Side-chain changes in a minibinder against an NYN domain

The target was an NYN domain-containing protein from candidate-phyla bacteria: MLAKAITPQNIMNNIAYIDGQNLYYTTKKNNNGKWVIDLARFRVFLKERYGVIKAYYHLGYVDNENEKFYDQIQEAGFILKFREHNSLMRTTKKGNVDTDVVFDIMQSLYKGDIPGKVILISGDGDYKKLVDFLIEVEKFEKILFPARASASSLYKKLTAKYCVALDDHNTMEKIGKKKGGP

The starting binder had 65 residues: MTKEQRIALRAFLLVASDFDGTPEEIDKQLDAYAAIIDSGAVNWEKYKSSEDMTKALQDEEEKRQ

Predicted complex (target, then binder):
């Protein structure tokens, strides 16, 4: 392609994958039980800072008592992904959100649905193998920890090139709920 | 199977299905699963969980023994 590139370094086409359980519980643990993220501002932050064109919000099984929260996530511009029941798993506690995230990413890689790189939102150490793999194959942009203090020690050797905490002051200024806002 | 698809299958094997082996064992298992998918016996895009896909691949591998 020899067409004139407008701003090729500004078109990253990244895909974000949010571990919704990790984000929810870590955020509340570190903020006196309060949800402090403005999801609409978070979605804009992902687009502007990391060139995210799609953001998948992974959740557990559907819980009808959370319908209003699910609406807020979807209205903010995230694509909801719920756990699927299958007959082999109905009698056990097998599988959690991190296995769903890993499978979705690899299926998307297989399908060619990740034109840029992966952004992962979780501090859970169970993603360490996935992160190392994505770095190796040059498909990893960054892991965003919901809280720096809660991030797995397995990520200690990652440089700032590959990790950032959402609860850093400057970041929370951009994605946090505003006083007196809606 | 394209190079990109083989990379994704390797991620499935090592990370999603948690296969544990030597580099030689990993390559051998990867080749076996790739052959099954290339034959059309297992369609990766059909599955929504690693457990279901792993079982489908293992069942097909057993038939070929």
């Amino acid at each position: 392609m020899l067409a004139k590139a407008i701003t090729p370094q500004n078109i990253m086409n990244n895909i974000a994958y949010i571990d919704g359980q990790n984000l929810y519980y870590t955020t509340k643990k570190n903020n006196n039980g309060k949800w402090v993220i403005d999801l609409a501002r978070f979605r804009v932050f992902l687009k502007e800072r990391y060139g995210v064109i799609k953001a998948y919000y992974h959740l557990g099984y559907v819980d009808n008592e959370n319908e209003k929260f699910y609406d807020q996530i979807q209205e903010a511009g995230f694509i909801l992904k719920f756990r699927e029941h299958n007959s082999l798993m109905r009698t056990t506690k097998k599988g959690n959100v991190d296995t769903d995230v890993v499978f979705d990413i690899m299926q998307s890689l297989y399908k060619g649905d990740i034109p840029g790189k992966v952004i992962l939102i979780s501090g859970d150490g169970d993603y360490k193998k996935l992160v190392d793999f994505l770095i190796e194959v040059e498909k990893f942009e960054k892991i965003l920890f919901p809280a720096r203090a809660s991030a797995s020690s397995l990520y200690k050797k990652l440089t700032a090139k590959y990790c950032v905490a959402l609860d850093d002051h400057n970041t929370m200024e951009k994605i946090g709920k505003k006083k007196g806002g809606p | 199977m394209t190079k990109e698809q083989r990379i994704a299958l390797r991620a499935f094997l090592l990370v999603a299905s948690d296969f544990d082996g030597t580099p030689e064992e990993i390559d051998k298992q990867l080749d076996a699963y790739a052959a099954i998918i290339d034959s059309g016996a297992v369609n990766w895009e059909k599955y929504k969980s690693s457990e279901d896909m792993t079982k489908a691949l293992q069942d097909e591998e057993e038939k070929r023994q």

The site was mostly helical. One stretch of the target presented F103, M106, Q107, L109, Y110 and K111, and another presented K129, L130, F133, E136 and V137. Binder helix 1 lay across both, with its R10 forming a salt bridge to target E136 and the nearby loop residue D18 forming one to target K129. Binder helices 2 and 3, and the loop between them, met mainly the first stretch.

All structures and outcomes here were computed, and none was measured in a laboratory. Each trial made a mutation in the parent, the best binder up to that point, and only improvements were carried forward.

1. F12→I replaced a helix 1 ring that rested against target F103. Due to this mutation, the predicted interaction was undermined. The variant could not be placed reliably on the target, but a shorter, branched side chain may have been a poor substitute for ring-to-ring packing.

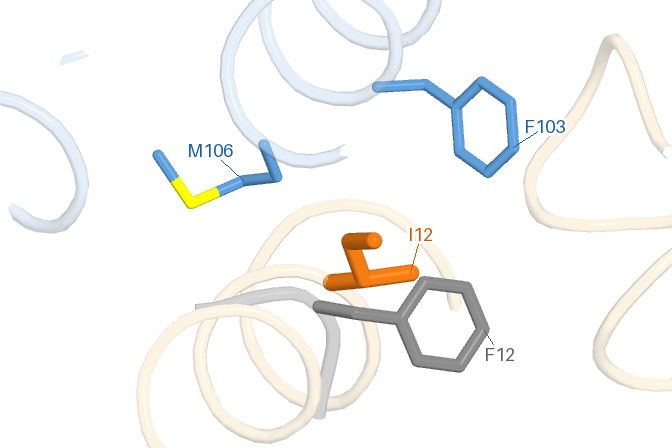
F12→I beside target F103 and M106, with the old side chain gray, the new one orange and target residues blue. Dashes in these pictures mark polar contacts in a single prediction; the text counts only contacts that most of the models share.

2. E45→P changed a loop residue that lay against target K111. For this variant, modelled binding was steady. Proline touched both Y110 and K111 on the target, so the loop apparently accepted a rigid residue here without profiting from it.

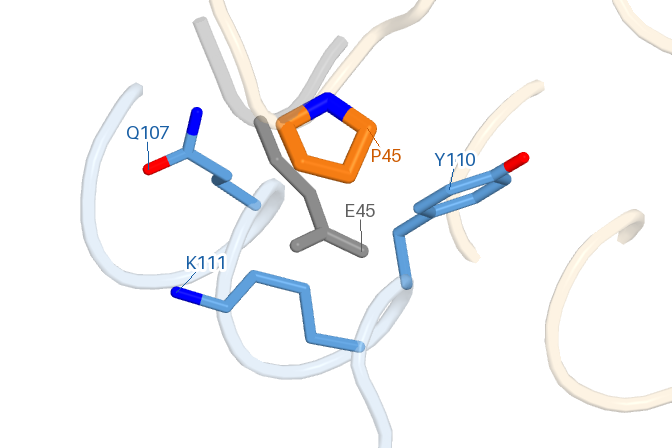
E45→P with target Q107, Y110 and K111.

3. T54→I altered a helix 3 position with no consistent target contact. It seemed to leave predicted affinity intact. Isoleucine also stayed clear of the target, presumably leaving its extra nonpolar surface without a partner.

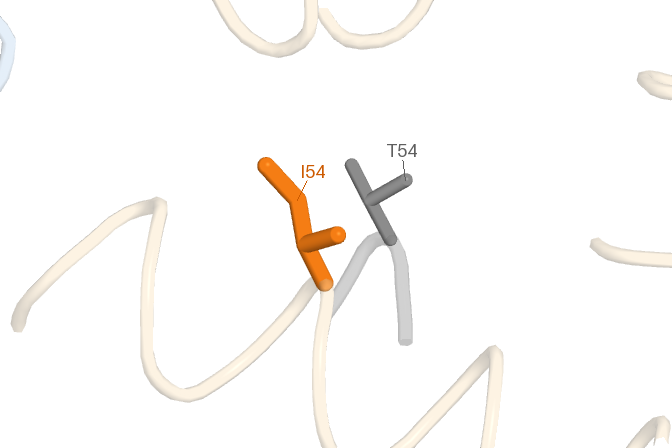
T54→I, with no target residue near enough to show.

4. M1→I changed the binder's first residue, which only grazed target Y110. It was a loss for computed binding. No dependable arrangement of the complex emerged, and so faint an original contact does not explain the drop.

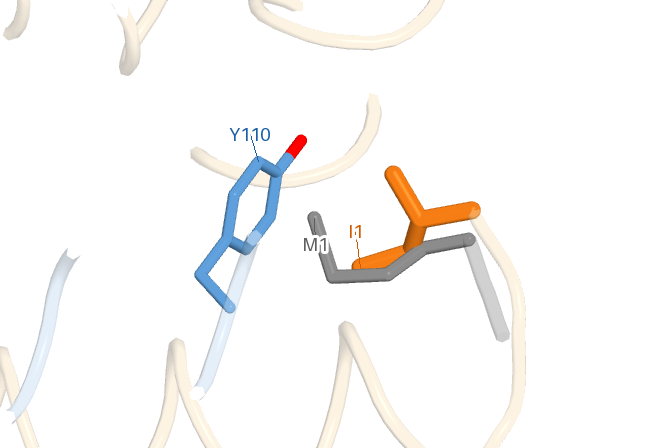
M1→I near target Y110.

5. Y47→M replaced a loop residue whose backbone hydrogen-bonded to target Q107. Due to the mutation, the modelled interaction was reinforced, and this variant became the parent. M47 kept the bond, and the backbone of binder E45 gained its own to Q107. A flexible side chain may have let the loop settle better around the glutamine's amide, which can both donate and accept hydrogen bonds.

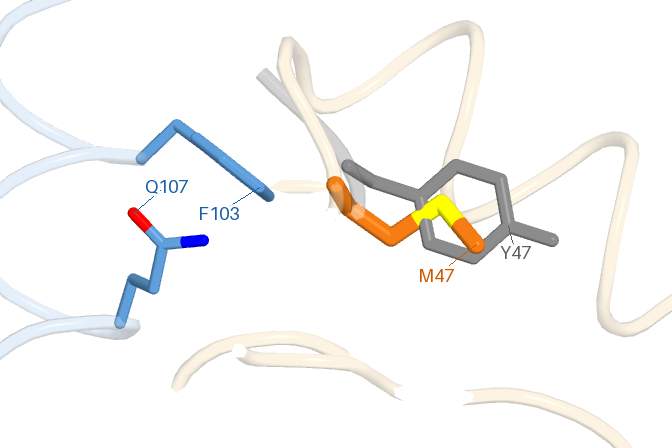
Y47→M with target F103 and Q107.

6. V15→D put an acid in helix 1, where valine nestled against target K129 and L130. For this variant, predicted binding was much lower, and its position on the target was uncertain. Although aspartate can pair with lysine, the cost of stripping water from a charge beside leucine probably outweighed any attraction.

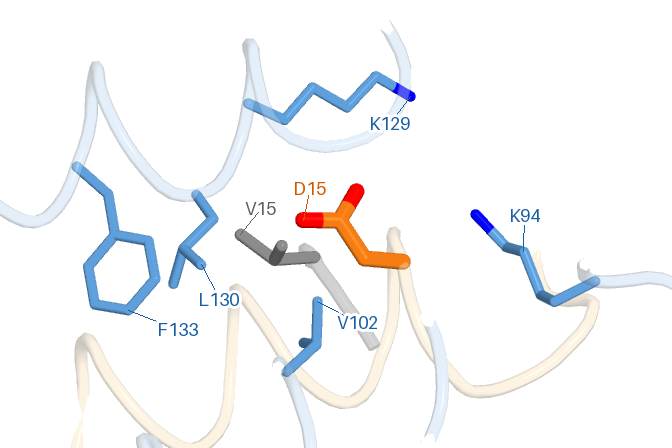
V15→D among target V102, K129, L130 and F133.

7. S17→M changed a helix 1 serine that had no lasting contact with the target. It seemed to enhance predicted affinity greatly and was carried forward. Methionine made no lasting contact either, but the backbone of binder L14 gained a hydrogen bond to target K129. The benefit was probably indirect: methionine favors helices more than serine does and may have steadied this end of helix 1.

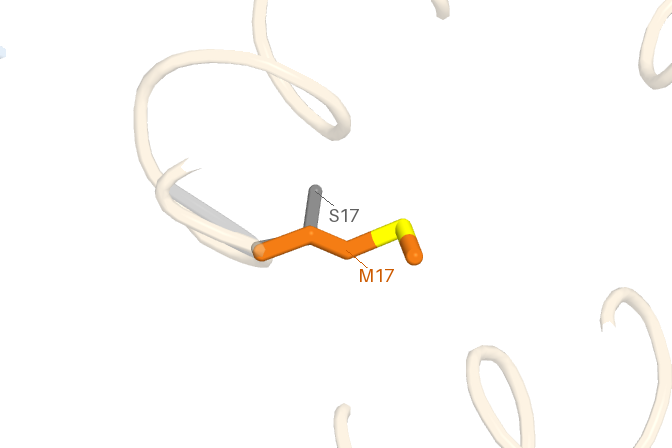
S17→M, with no target residue within drawing range.

8. M47→P returned to the loop position whose backbone bonded to target Q107. It was a large loss for modelled binding, leaving no trustworthy picture of the contacts. Unlike tyrosine and methionine, proline lacks a backbone NH and tightly restricts the chain, either of which could have disrupted the bonding to Q107.

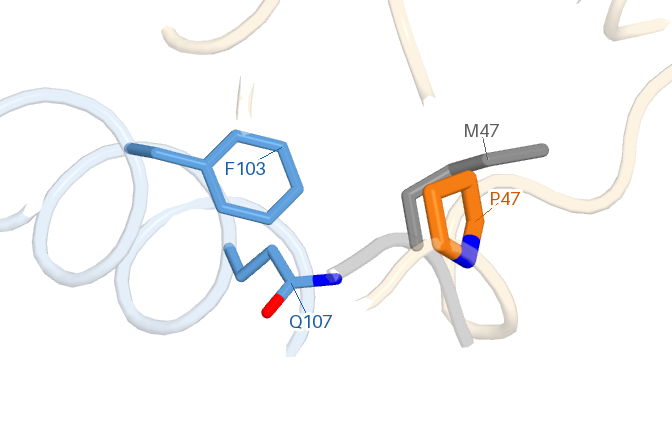
M47→P with target F103 and Q107.

9. S49→W enlarged a loop residue that just brushed target F103. Due to this change, the predicted interaction was severely undermined. The binder had no well-defined placement, perhaps because the broad, rigid indole could not fit while the loop kept its shape.

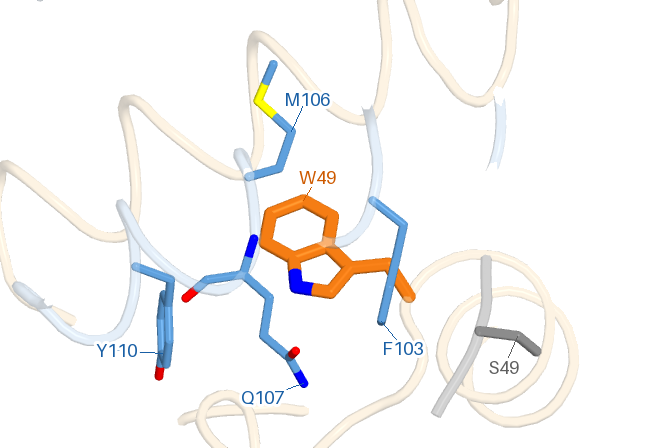
S49→W laid onto the parent's pose, with target F103, M106, Q107 and Y110.

10. A11→G removed a helix 1 methyl group that sat against target M106 and F133. For this variant, computed binding was much higher, and it became the parent. Glycine itself scarcely reached those residues, but binder R10 and V15 both gained packing against F133. Glycine usually costs helix stability, yet here it probably let the helix sit closer to the target.

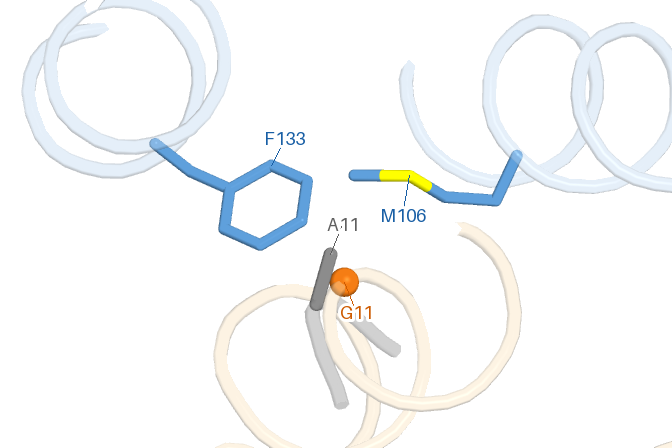
A11→G facing target M106 and F133.

11. Q5→N shortened a helix 1 side chain that leaned on target Y110. It seemed to leave modelled affinity intact. Asparagine still reached the tyrosine, suggesting that either length of amide served.

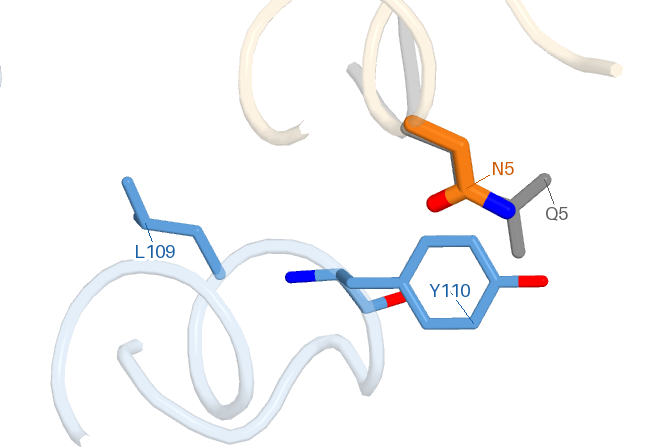
Q5→N beside target L109 and Y110.

12. R6→K exchanged positive residues at a helix 1 position that did not engage the target. The swap was binding-neutral in the prediction. Lysine likewise found no partner, and the conserved charge probably left little changed.

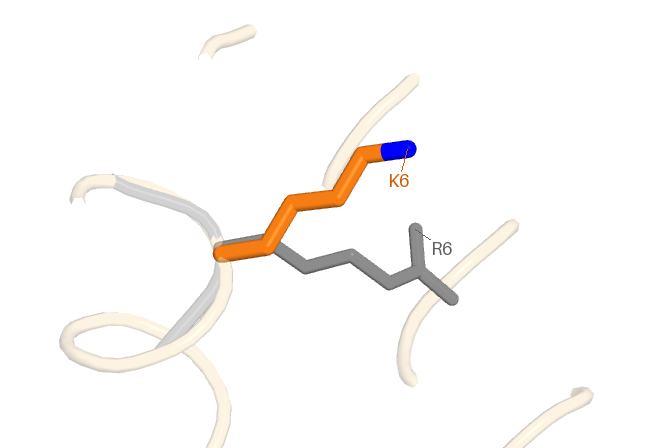
R6→K, with no target residue close enough to appear.

13. S49→R again replaced the loop serine at the fringe of target F103. With this mutation, the computed interaction was undisturbed. Arginine lay against target E84 and N86 but also approached the like charge of target R83, so packing and repulsion may have cancelled. Its flexibility could explain why it was tolerated where tryptophan was not.

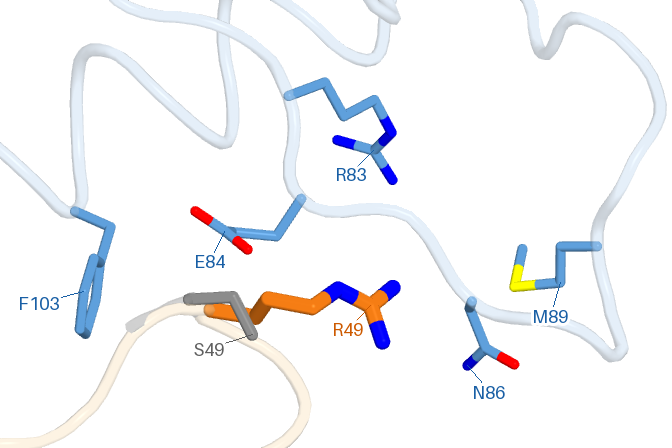
S49→R with target R83, E84, N86 and F103.

14. S50→M lengthened a helix 3 residue in contact with target F103. For this variant, predicted binding held steady. Methionine retained that contact and also reached target T99, but the added packing apparently mattered little.

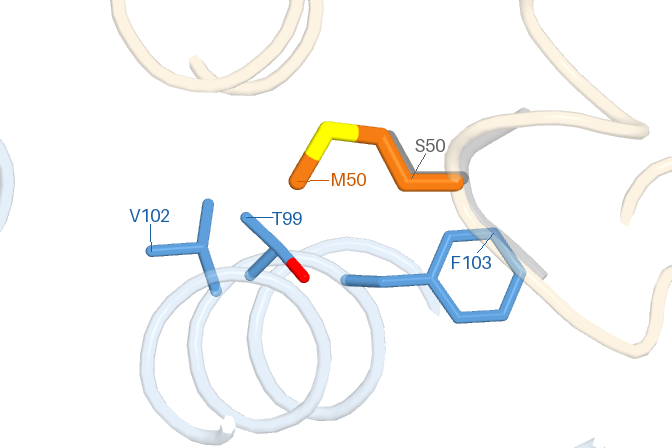
S50→M near target T99, V102 and F103.

15. E51→K reversed a helix 3 charge that lightly touched target M89 and T99. Computed affinity seemed unchanged. Lysine had no persistent target contact, consistent with a peripheral position where water could accommodate either charge.

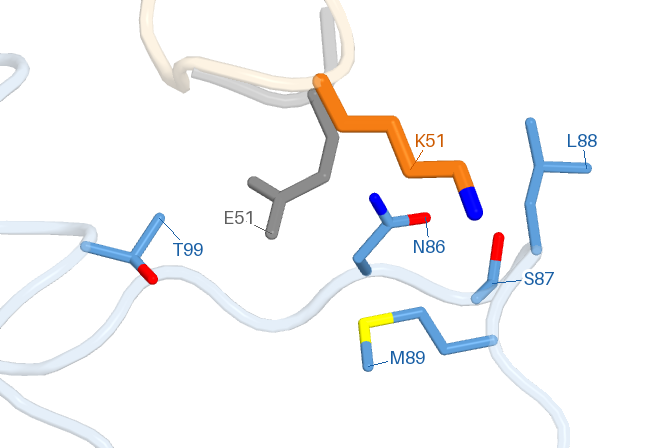
E51→K with target N86, L88, M89 and T99.

16. G11→W placed a large ring in helix 1, where glycine skimmed target M106 and F133. It was a heavy loss for predicted binding. Tryptophan packed against both residues, and binder Q5 gained a hydrogen bond to the backbone of target Y110. However, binder A8 lost its contact with target L109, binder R10 its salt bridge to target E136, and binder L14 its backbone bond to target K129. The ring probably wedged the helix away, costing more than its own packing supplied.

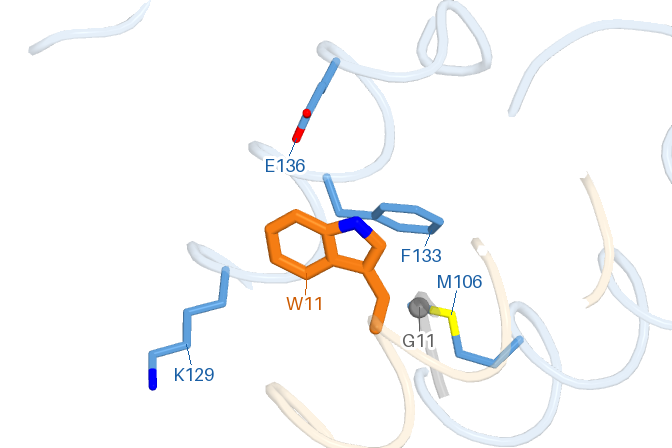
G11→W with target M106, K129, F133 and E136.

17. W44→F reduced a loop aromatic that contacted target F103, M106, Q107 and Y110 and bonded through its backbone to Q107. The modelled interaction was undisturbed by the change. Phenylalanine preserved all these contacts, while target Y110 gained packing from binder M1 and lost it from binder I37. The smaller ring appeared sufficient for this surface.

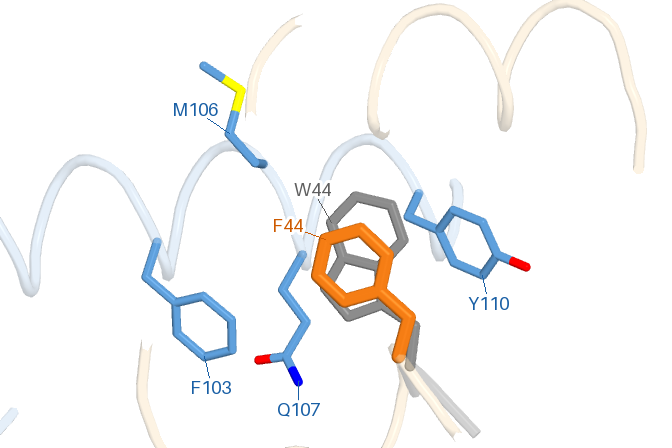
W44→F against target F103, M106, Q107 and Y110.

18. I37→L moved the branch point of a helix 2 side chain resting on target Y110. It was predicted to be binding-neutral. Leucine only grazed the tyrosine, suggesting that close packing from this position was dispensable.

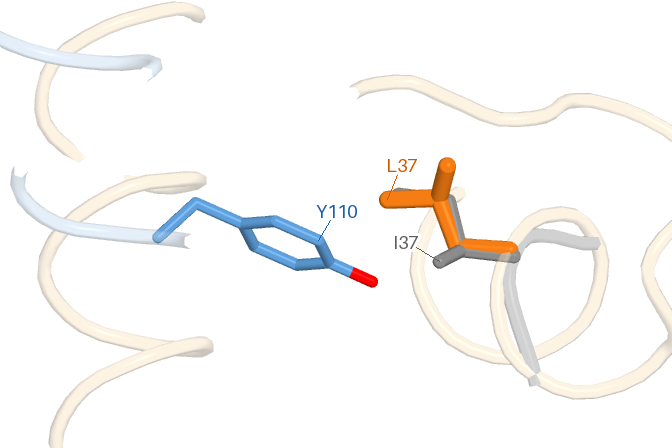
I37→L beside target Y110.

The best design overall was the variant from trial 10, carrying A11→G + S17→M + Y47→M. Its predicted binding was far better than that of the starting binder, and its interface was modelled with confidence.

Its sequence was: MTKEQRIALRGFLLVAMDFDGTPEEIDKQLDAYAAIIDSGAVNWEKMKSSEDMTKALQDEEEKRQ

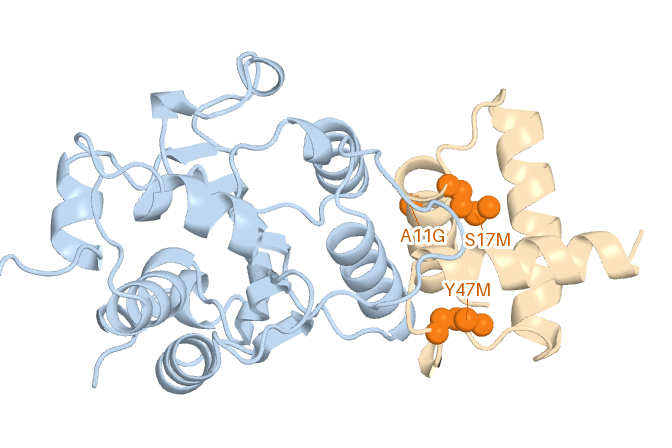
The final complex, with the target pale blue, the binder pale orange and the changes A11→G + S17→M + Y47→M as orange spheres.

Against this target, the predictions favored a closely seated helix 1. That meant glycine at binder position 11, facing target M106 and F133, an aromatic ring at 12 against target F103 and M106, and nonpolar valine at 15 among target V102, M106, L130 and F133. Methionine was preferred to serine at binder position 17, although it lay off the interface. Binder R10 and D18 supplied salt bridges to target E136 and K129, but neither was varied.

The other main contact came from the binder's loop. There the predictions favored methionine at 47, accepted either tryptophan or phenylalanine at 44, and placed the backbones of 44, 45 and 47 in hydrogen bonds with target Q107. Binder positions 5, 6, 37, 45, 50, 51 and 54 tolerated the substitutions tried, and extra contacts alone did not ensure a gain. The predictions argued against bulk at 11, an acid at 15, proline at 47, tryptophan at 49 and, less strongly, isoleucine at 1 or 12.